# Side chains at a nanobody's interface with a UPF0235 protein

The target is UPF0235 protein BHK69_03685, from Alphaproteobacteria.

Target sequence: MPAWRESPDGLLLSVRLTPRGGRDGLDGVETLADGREVLKVRVRASPSDGEANAALVALLAKLLGLPRSRVTLVAGASARSKTVLLEGDSATLLARLAAFLAAG

Starting nanobody, numbered sequentially along the chain: QVQLVESGGGLVRPGGSLRLSCAASGSTSSILATGWYRQAPGKQRELVARITREGLIYYADSVKGRFTISRDNAKNAVYLQMNSLKPEDTAVYYCNAFAYLGEVTRYWGQGTQVTVSS

Structure prediction before any mutation:
């Protein structure tokens, strides 16, 4: 299963979040042992009190040019493996995401 | 498929309270998040509050501290408690849900009018 799935109403991301990572950023795509792909993301924020979740949402919104209301953590609030919904044209969002991954 | 039906709108004086309800039916186990949008005449529809399946909550800055979103899983219902209402809260309020059944699909209710007026 790929790290993202396109749809008419948005892009659904599978994310593996590393808090206290020294910087905010995208670390590429990892293929897990079961063949699933995840987008690796690190944030400087602490894992405490939802700080890492908020930092993840803010980072994705900033990188993709989306308002915060269009980025939703829909699963994995208490786990490193998370599912994020990005509202918008999925092809445009995916192209932006791919450009960041290629640059980095 | 998911269907959403709103209720609870009405006319209220400034400072008053209303509670909106959104009842969901159909493939409700596929719902990832449910929220409330509002649209005043001549304005863009804006997200007011959202609650995810895991209970994560978002509020627009304009309603923080006055509105509370909650969920009753037994009734497949989401509520918006609106306190300290102001004339600028006047709008049609829409329930909205995102569901995943092989793809992400957005669903809307019919809307319920909230009017805050002396």
């Amino acid at each position: 299963m790929p790290a993202w799935r396109e749809s008419p109403d948005g892009l659904l991301l599978s994310v593996r979040l590393t808090p206290r990572g020294g910087r905010d950023g995208l670390d590429g795509v990892e293929t897990l042992a079961d063949g699933r792909e995840v987008l690796k993301v690190r944030v400087r924020a602490s894992p405490s009190d939802g700080e890492a979740n908020a930092a993840l949402v803010a980072l994705l919104a900033k990188l993709l040019g989306l308002p915060r209301s269009r980025v939703t953590l829909v699963a994995g609030a208490s786990a490193r493996s998370k599912t994020v919904l990005l509202e918008g044209d999925s092809a445009t969002l995916l192209a932006r995401l791919a450009a960041f991954l290629a640059a980095g | 498929q998911v269907q959403l039906v709103e209720s609870g709108g009405g006319l209220v004086r400034p400072g008053g309270s209303l509670r909106l309800s959104c009842a969901a039916s159909g493939s409700t186990s596929s719902i990832l998040a449910t929220g409330w949008y509002r649209q005043a005449p001549g304005k863009q529809r804006e997200l007011v509050a959202r609650i995810t399946r895991e209970g994560l909550i978002y509020y627009a800055d304009s309603v923080k501290g006055r509105f509370t979103i909650s969920r009753d899983n037994a009734k497949n219902a989401v509520y918006l408690q609106m306190n300290s209402l102001k004339p600028e809260d006047t709008a049609v309020y829409y329930c909205n849900a995102f569901a995943y059944l092989g793809e992400v699909t957005r669903y809307w209710g019919q809307g319920t009018q909230v009017t805050v007026s002396s």

All structures and binding outcomes here are computed predictions, with no measurements behind them.

## CDR3 and CDR1

If V104S is made, is the result a stronger or weaker binder?

Far weaker, by prediction, so the starting design remains the parent. The binder's Val104, in CDR3, rests against target Leu12 and Leu85, while the serine variant has no reliable bound pose. A small polar group is probably a poor partner for two leucines.

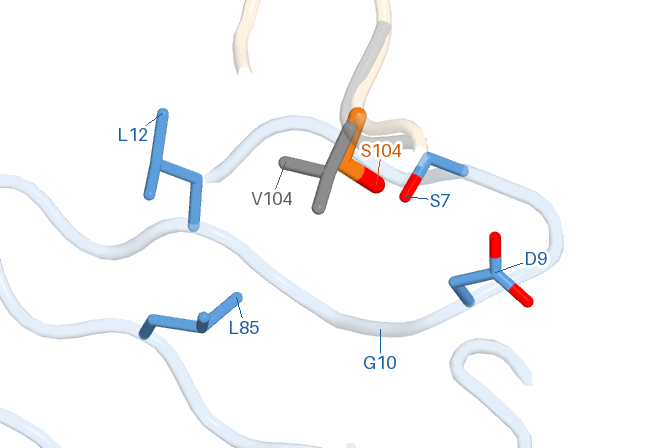
V104S is laid onto the parent's pose, with the old side chain gray, the new one orange and target residues, including Leu12 and Leu85, blue. Only one of the repeated predictions is pictured each time, with dashes for its possible hydrogen bonds; the text follows the consensus of the predictions, so the two can differ.

How does A33L affect recognition of the target?

Predicted recognition improves, and this variant becomes the parent. Ala33 in CDR1 has no steady contact, whereas leucine reaches target Thr72, plausibly filling an empty space. Binder Leu32 also gains contact with target Leu12, and binder Arg50 settles against target Ser69 but loses its salt bridge to target Glu87.

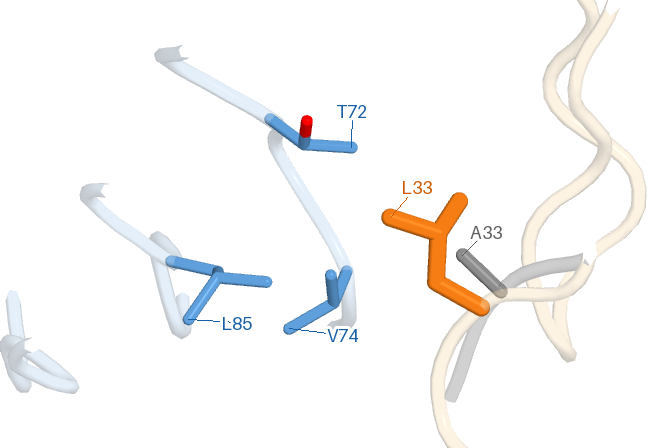
A33L is shown with target Thr72, Val74 and Leu85.

Suppose L32I is present: does the nanobody become a poorer binder?

No, a better one in the model, and the substitution is kept. This CDR1 residue still meets target Leu12 but leaves Val74. Elsewhere, binder Arg50 regains its bridge to target Glu87, and binder Tyr58 and Val104 pick up target Thr72 and Asp9, respectively. The benefit may therefore be indirect, through a small change in how the nanobody sits.

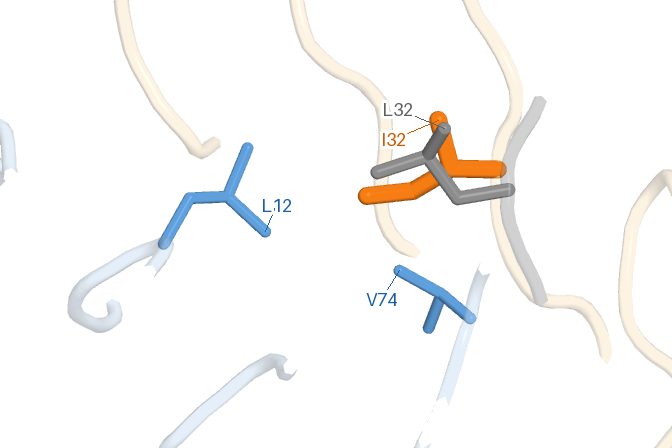
L32I is shown with target Leu12 and Val74.

Would F98Y make for stronger or weaker binding?

Neither; predicted binding is comparable, and the parent stays. Both rings at this CDR3 position lie against target Leu85 and Glu87. Tyrosine adds a hydrogen bond to Glu87, but binder Arg106 loses its salt bridge to that same residue, so the changes may cancel.

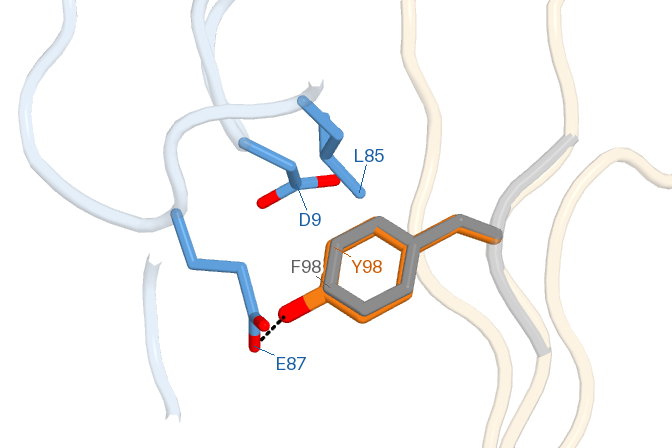
F98Y is shown with target Asp9, Leu85 and Glu87.

What does V104H do to recognition?

Modelled recognition suffers badly, so valine stays. In the parent, Val104 contacts target Ser7, Asp9, Leu12 and Leu85, and its backbone hydrogen-bonds to Ser7. Histidine only grazes Asp9, and binder Arg106 stops packing there, though binder Arg50 and Tyr100 gain contacts. Together with the serine round, this suggests a site suited to a compact, nonpolar side chain.

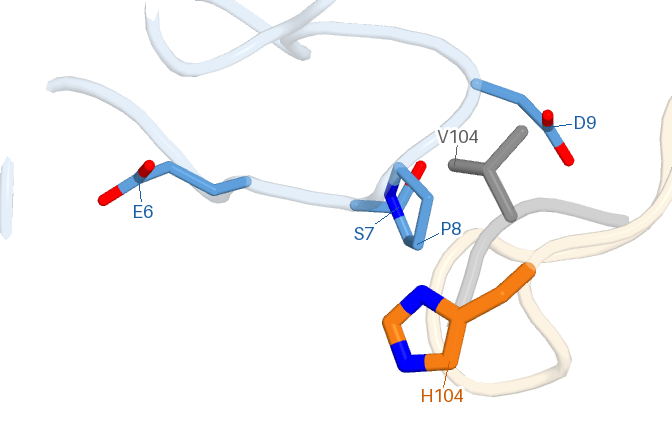
V104H is shown near target Ser7, Pro8 and Asp9, with the parent laid onto the new pose.

## Around the target's Thr72 strand

With T52W in place, would binding be poorer?

Yes, it is predicted to be far poorer, and the substitution is dropped. Thr52 in CDR2 sits against target Val74, and with tryptophan no dependable complex emerges. The large ring probably cannot fit where threonine meets the strand.

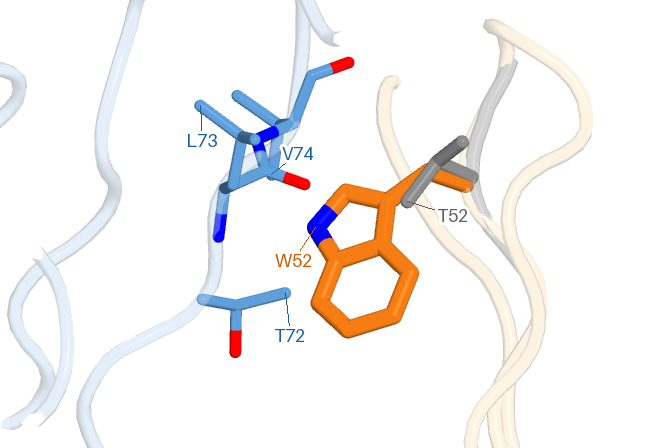
T52W is laid onto the parent's pose beside target Thr72, Leu73 and Val74.

Does E54Y give a stronger or weaker binder?

A much weaker one, as computed, so the parent stands. Glu54 in CDR2 touches target Ala75 and hydrogen-bonds to the backbone of Gly76 and Ala77. The tyrosine variant cannot be placed with confidence. A carboxylate is a good acceptor for a loop's backbone NH groups, a role that a bulky phenol probably cannot take over.

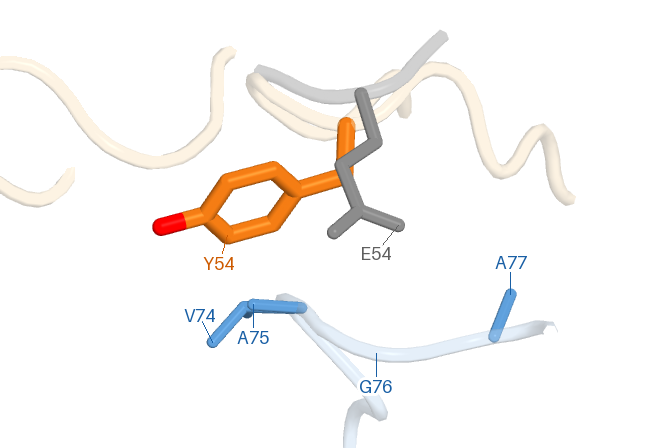
E54Y is laid onto the parent's pose beside target Ala75, Gly76 and Ala77.

How does recognition respond to L56E?

It looks essentially the same in the prediction, and leucine is retained. Leu56 in CDR2 only brushes target Leu73 and Ala77. Glutamate leans on Ala77, while binder Tyr58 loses contact with target Thr72. Tolerance of a charge suggests a partly exposed position.

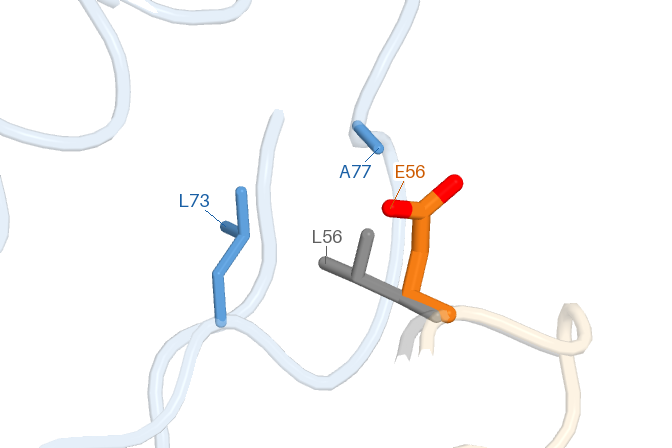
L56E is shown with target Leu73 and Ala77.

Suppose the nanobody carries L33W: is it a poorer binder?

Yes, far poorer by prediction, and the parent is unchanged. Binder Leu33 rests on target Thr72, whereas the tryptophan variant has no trustworthy pose. The space that rewards growth from alanine to leucine appears too small for an indole.

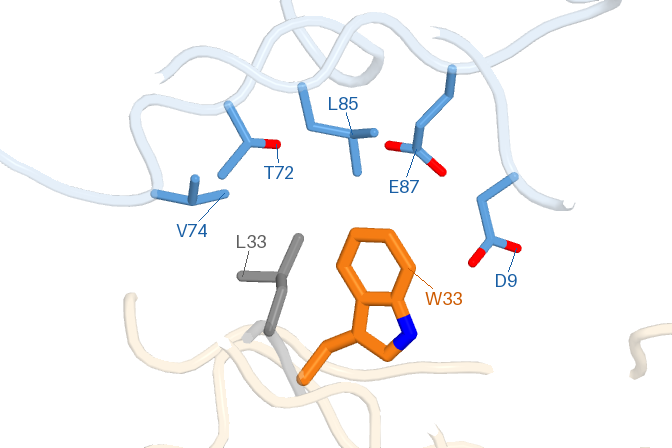
L33W is shown with target Thr72, Val74, Leu85 and Glu87.

If R50K is made, is binding stronger or weaker?

Stronger in the model, and this variant becomes the parent. Like arginine, lysine at this CDR2 position hydrogen-bonds to target Thr72 and the Ser69 backbone, and forms a salt bridge with Glu87. It also packs against Thr72. Its smaller charged tip may allow a closer fit while preserving the polar contacts.

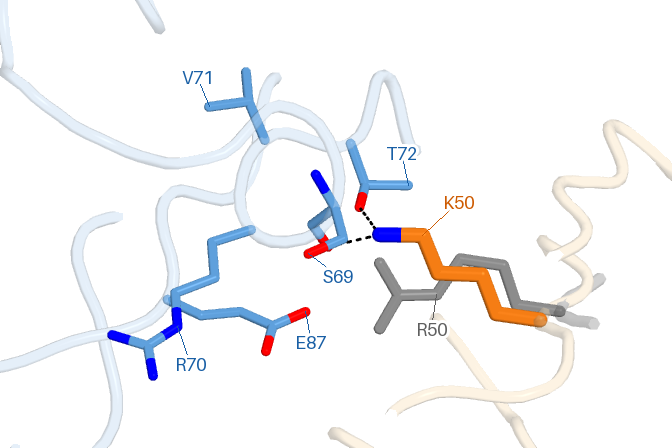
R50K is shown with target Ser69, Thr72 and Glu87.

What is the effect of L56T on recognition?

Predicted recognition hardly changes, so the parent stays. In this parent, Leu56 contacts target Leu73, while threonine merely skims target Ala77. Binder Lys50 also loses its bridge to target Glu87, and the contacts do not explain why that costs so little.

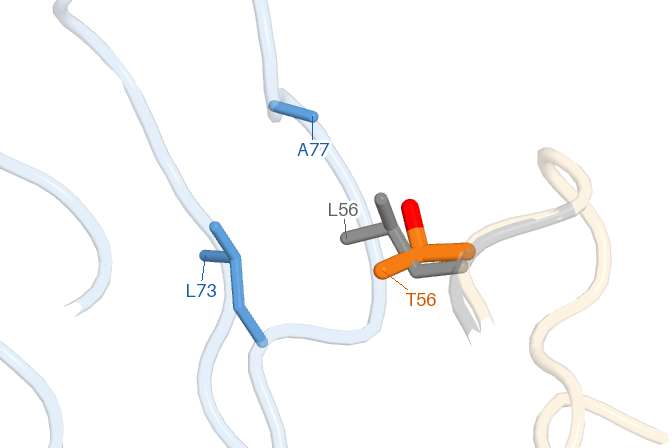
L56T is shown with target Leu73 and Ala77.

Would a nanobody with K50F bind more poorly?

Yes, it is expected to bind far more poorly, and lysine stays. Binder Lys50 links target Ser69, Thr72 and Glu87, but phenylalanine yields no convincing pose. Unlike lysine and arginine, its side chain offers neither charge nor hydrogen bonds, which likely accounts for the loss.

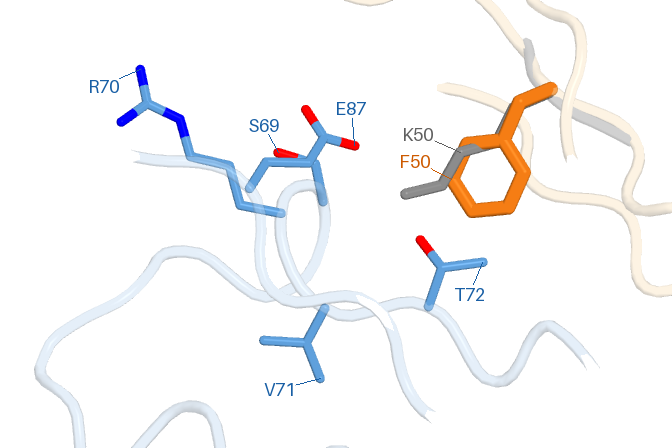
K50F is laid onto the parent's pose beside target Ser69, Thr72 and Glu87.

Is the binder stronger or weaker with L33F?

Much weaker, by prediction, so leucine remains. The parent's Leu33 meets target Thr72, while the variant finds no reliable placement. As with tryptophan, a rigid aromatic ring seems to crowd a space that leucine fits.

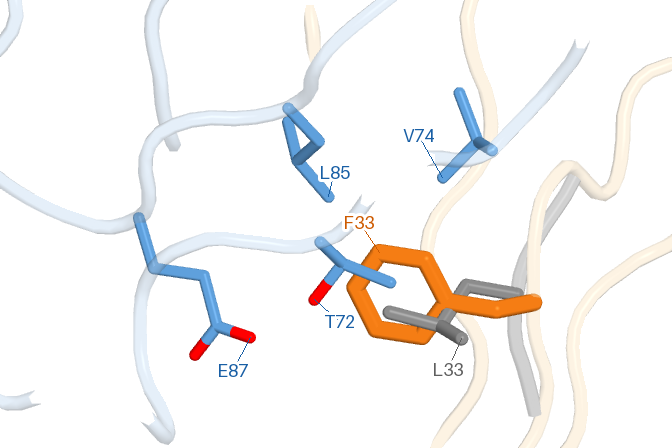
L33F is laid onto the parent's pose beside target Thr72, Val74 and Leu85.

## Across the target's strands and the Gly76 loop

How does Y100R bear on recognition?

Computed recognition is about the same, and tyrosine is kept. Either residue at this CDR3 position contacts target Leu12. Arginine brings a like charge near target Arg5, and binder Val104 loses packing against target Ser7 and Leu85. These changes look unfavorable, so the contacts leave the tolerance largely unexplained.

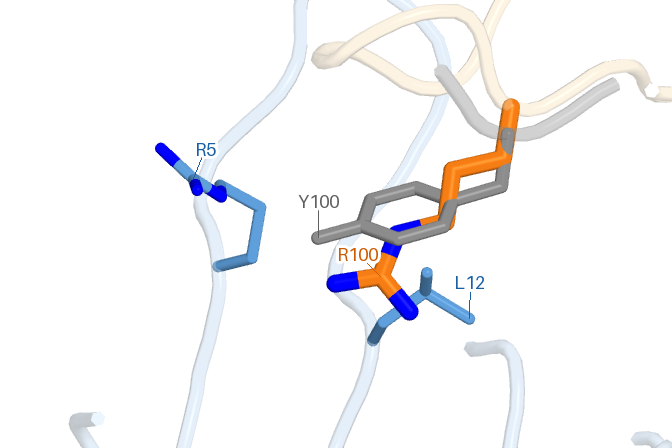
Y100R is shown with target Arg5 and Leu12.

Suppose E54N is introduced: is binding poorer?

Yes, predicted binding is poorer, and glutamate stays. Asparagine makes only glancing contact with target Val74, Ala75 and Gly76, without glutamate's hydrogen bonds to the loop backbone. Binder Leu47 and Val104 also lose target Ser69 and Leu12, respectively. Polarity alone seems insufficient; glutamate's reach, its charge or both may matter.

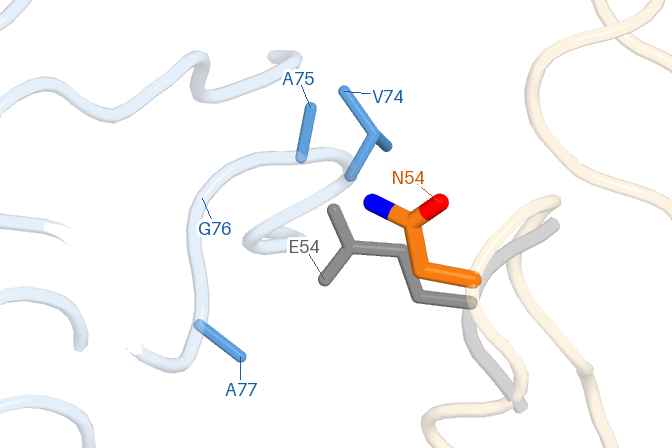
E54N is shown with target Val74, Ala75, Gly76 and Ala77.

Would L56S strengthen or weaken binding?

Neither; modelled binding is comparable, and the parent is retained. Serine gives up leucine's contact with target Leu73 and scarcely reaches Ala77. With glutamate and threonine also tolerated, binder position 56 appears to contribute little.

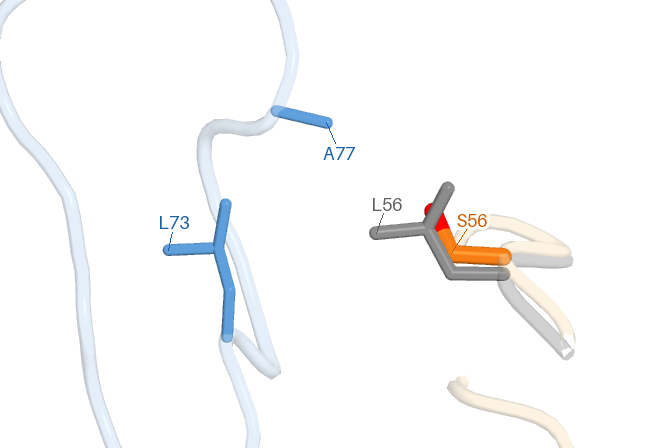
L56S is shown with target Leu73 and Ala77.

What does L33W do to recognition now that the parent carries Lys50?

Predicted recognition again suffers severely, and the substitution is discarded. Where leucine sits against target Thr72, tryptophan leaves no credible bound pose. Having lysine instead of arginine at binder position 50 apparently does not make room for the ring.

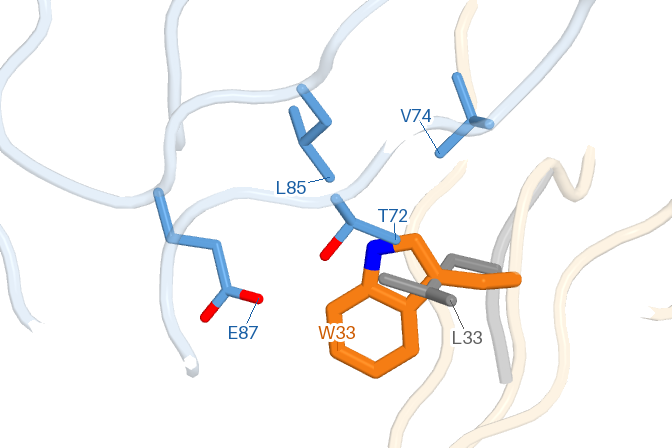
L33W is laid onto the parent's pose beside target Thr72, Val74, Leu85 and Glu87.

With F98A present, does the nanobody become a poorer binder?

Yes, a far poorer one in the prediction, so phenylalanine stays. Binder Phe98 covers target Leu85 and Glu87, and the alanine variant cannot be positioned reliably. Since tyrosine is tolerated here, the broad surface of the ring is probably what counts.

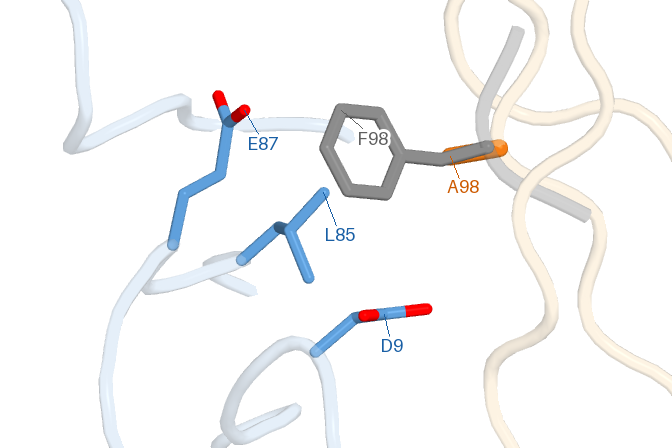
F98A is shown with target Asp9, Leu85 and Glu87.

## The whole interface

The best design carries L32I/A33L/R50K. It is predicted to bind far better than the starting nanobody, although confidence in its modelled interface is only moderate.

Final sequence: QVQLVESGGGLVRPGGSLRLSCAASGSTSSIILTGWYRQAPGKQRELVAKITREGLIYYADSVKGRFTISRDNAKNAVYLQMNSLKPEDTAVYYCNAFAYLGEVTRYWGQGTQVTVSS

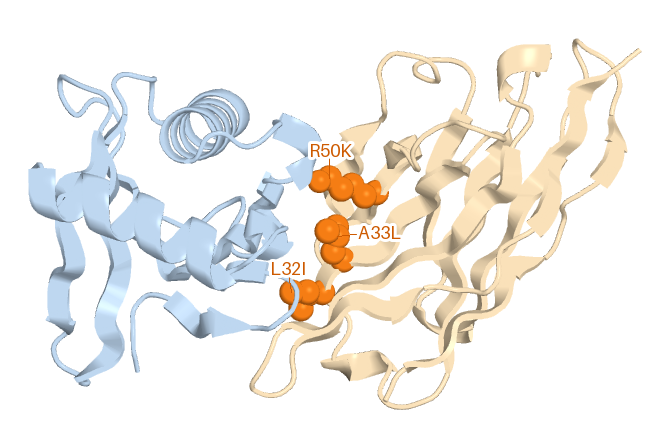
The final complex is shown with the target pale blue, the binder pale orange and the L32I/A33L/R50K side chains as orange spheres.

The predictions favor a binder that combines closely fitted nonpolar side chains with a few polar anchors. Binder position 33 does best with leucine against target Thr72, position 104 with compact valine against target Leu12 and Leu85, and position 98 with an aromatic ring over target Leu85 and Glu87. Threonine suits binder position 52, beside target Val74, and isoleucine is preferred to leucine at binder position 32, perhaps indirectly.

The favored anchors are a positive side chain at binder position 50, preferably lysine, for target Ser69, Thr72 and Glu87, and glutamate at binder position 54 for the target's Gly76 and Ala77 backbone. Binder Arg106 also pairs with target Glu87, though no round tests it. Binder position 56 accepts several side chains, and position 100 accepts arginine.

On the binder, the predictions argue against aromatic rings at 33, 50 and 54, tryptophan at 52, asparagine at 54, serine or histidine at 104, and cutting the ring at 98 back to alanine.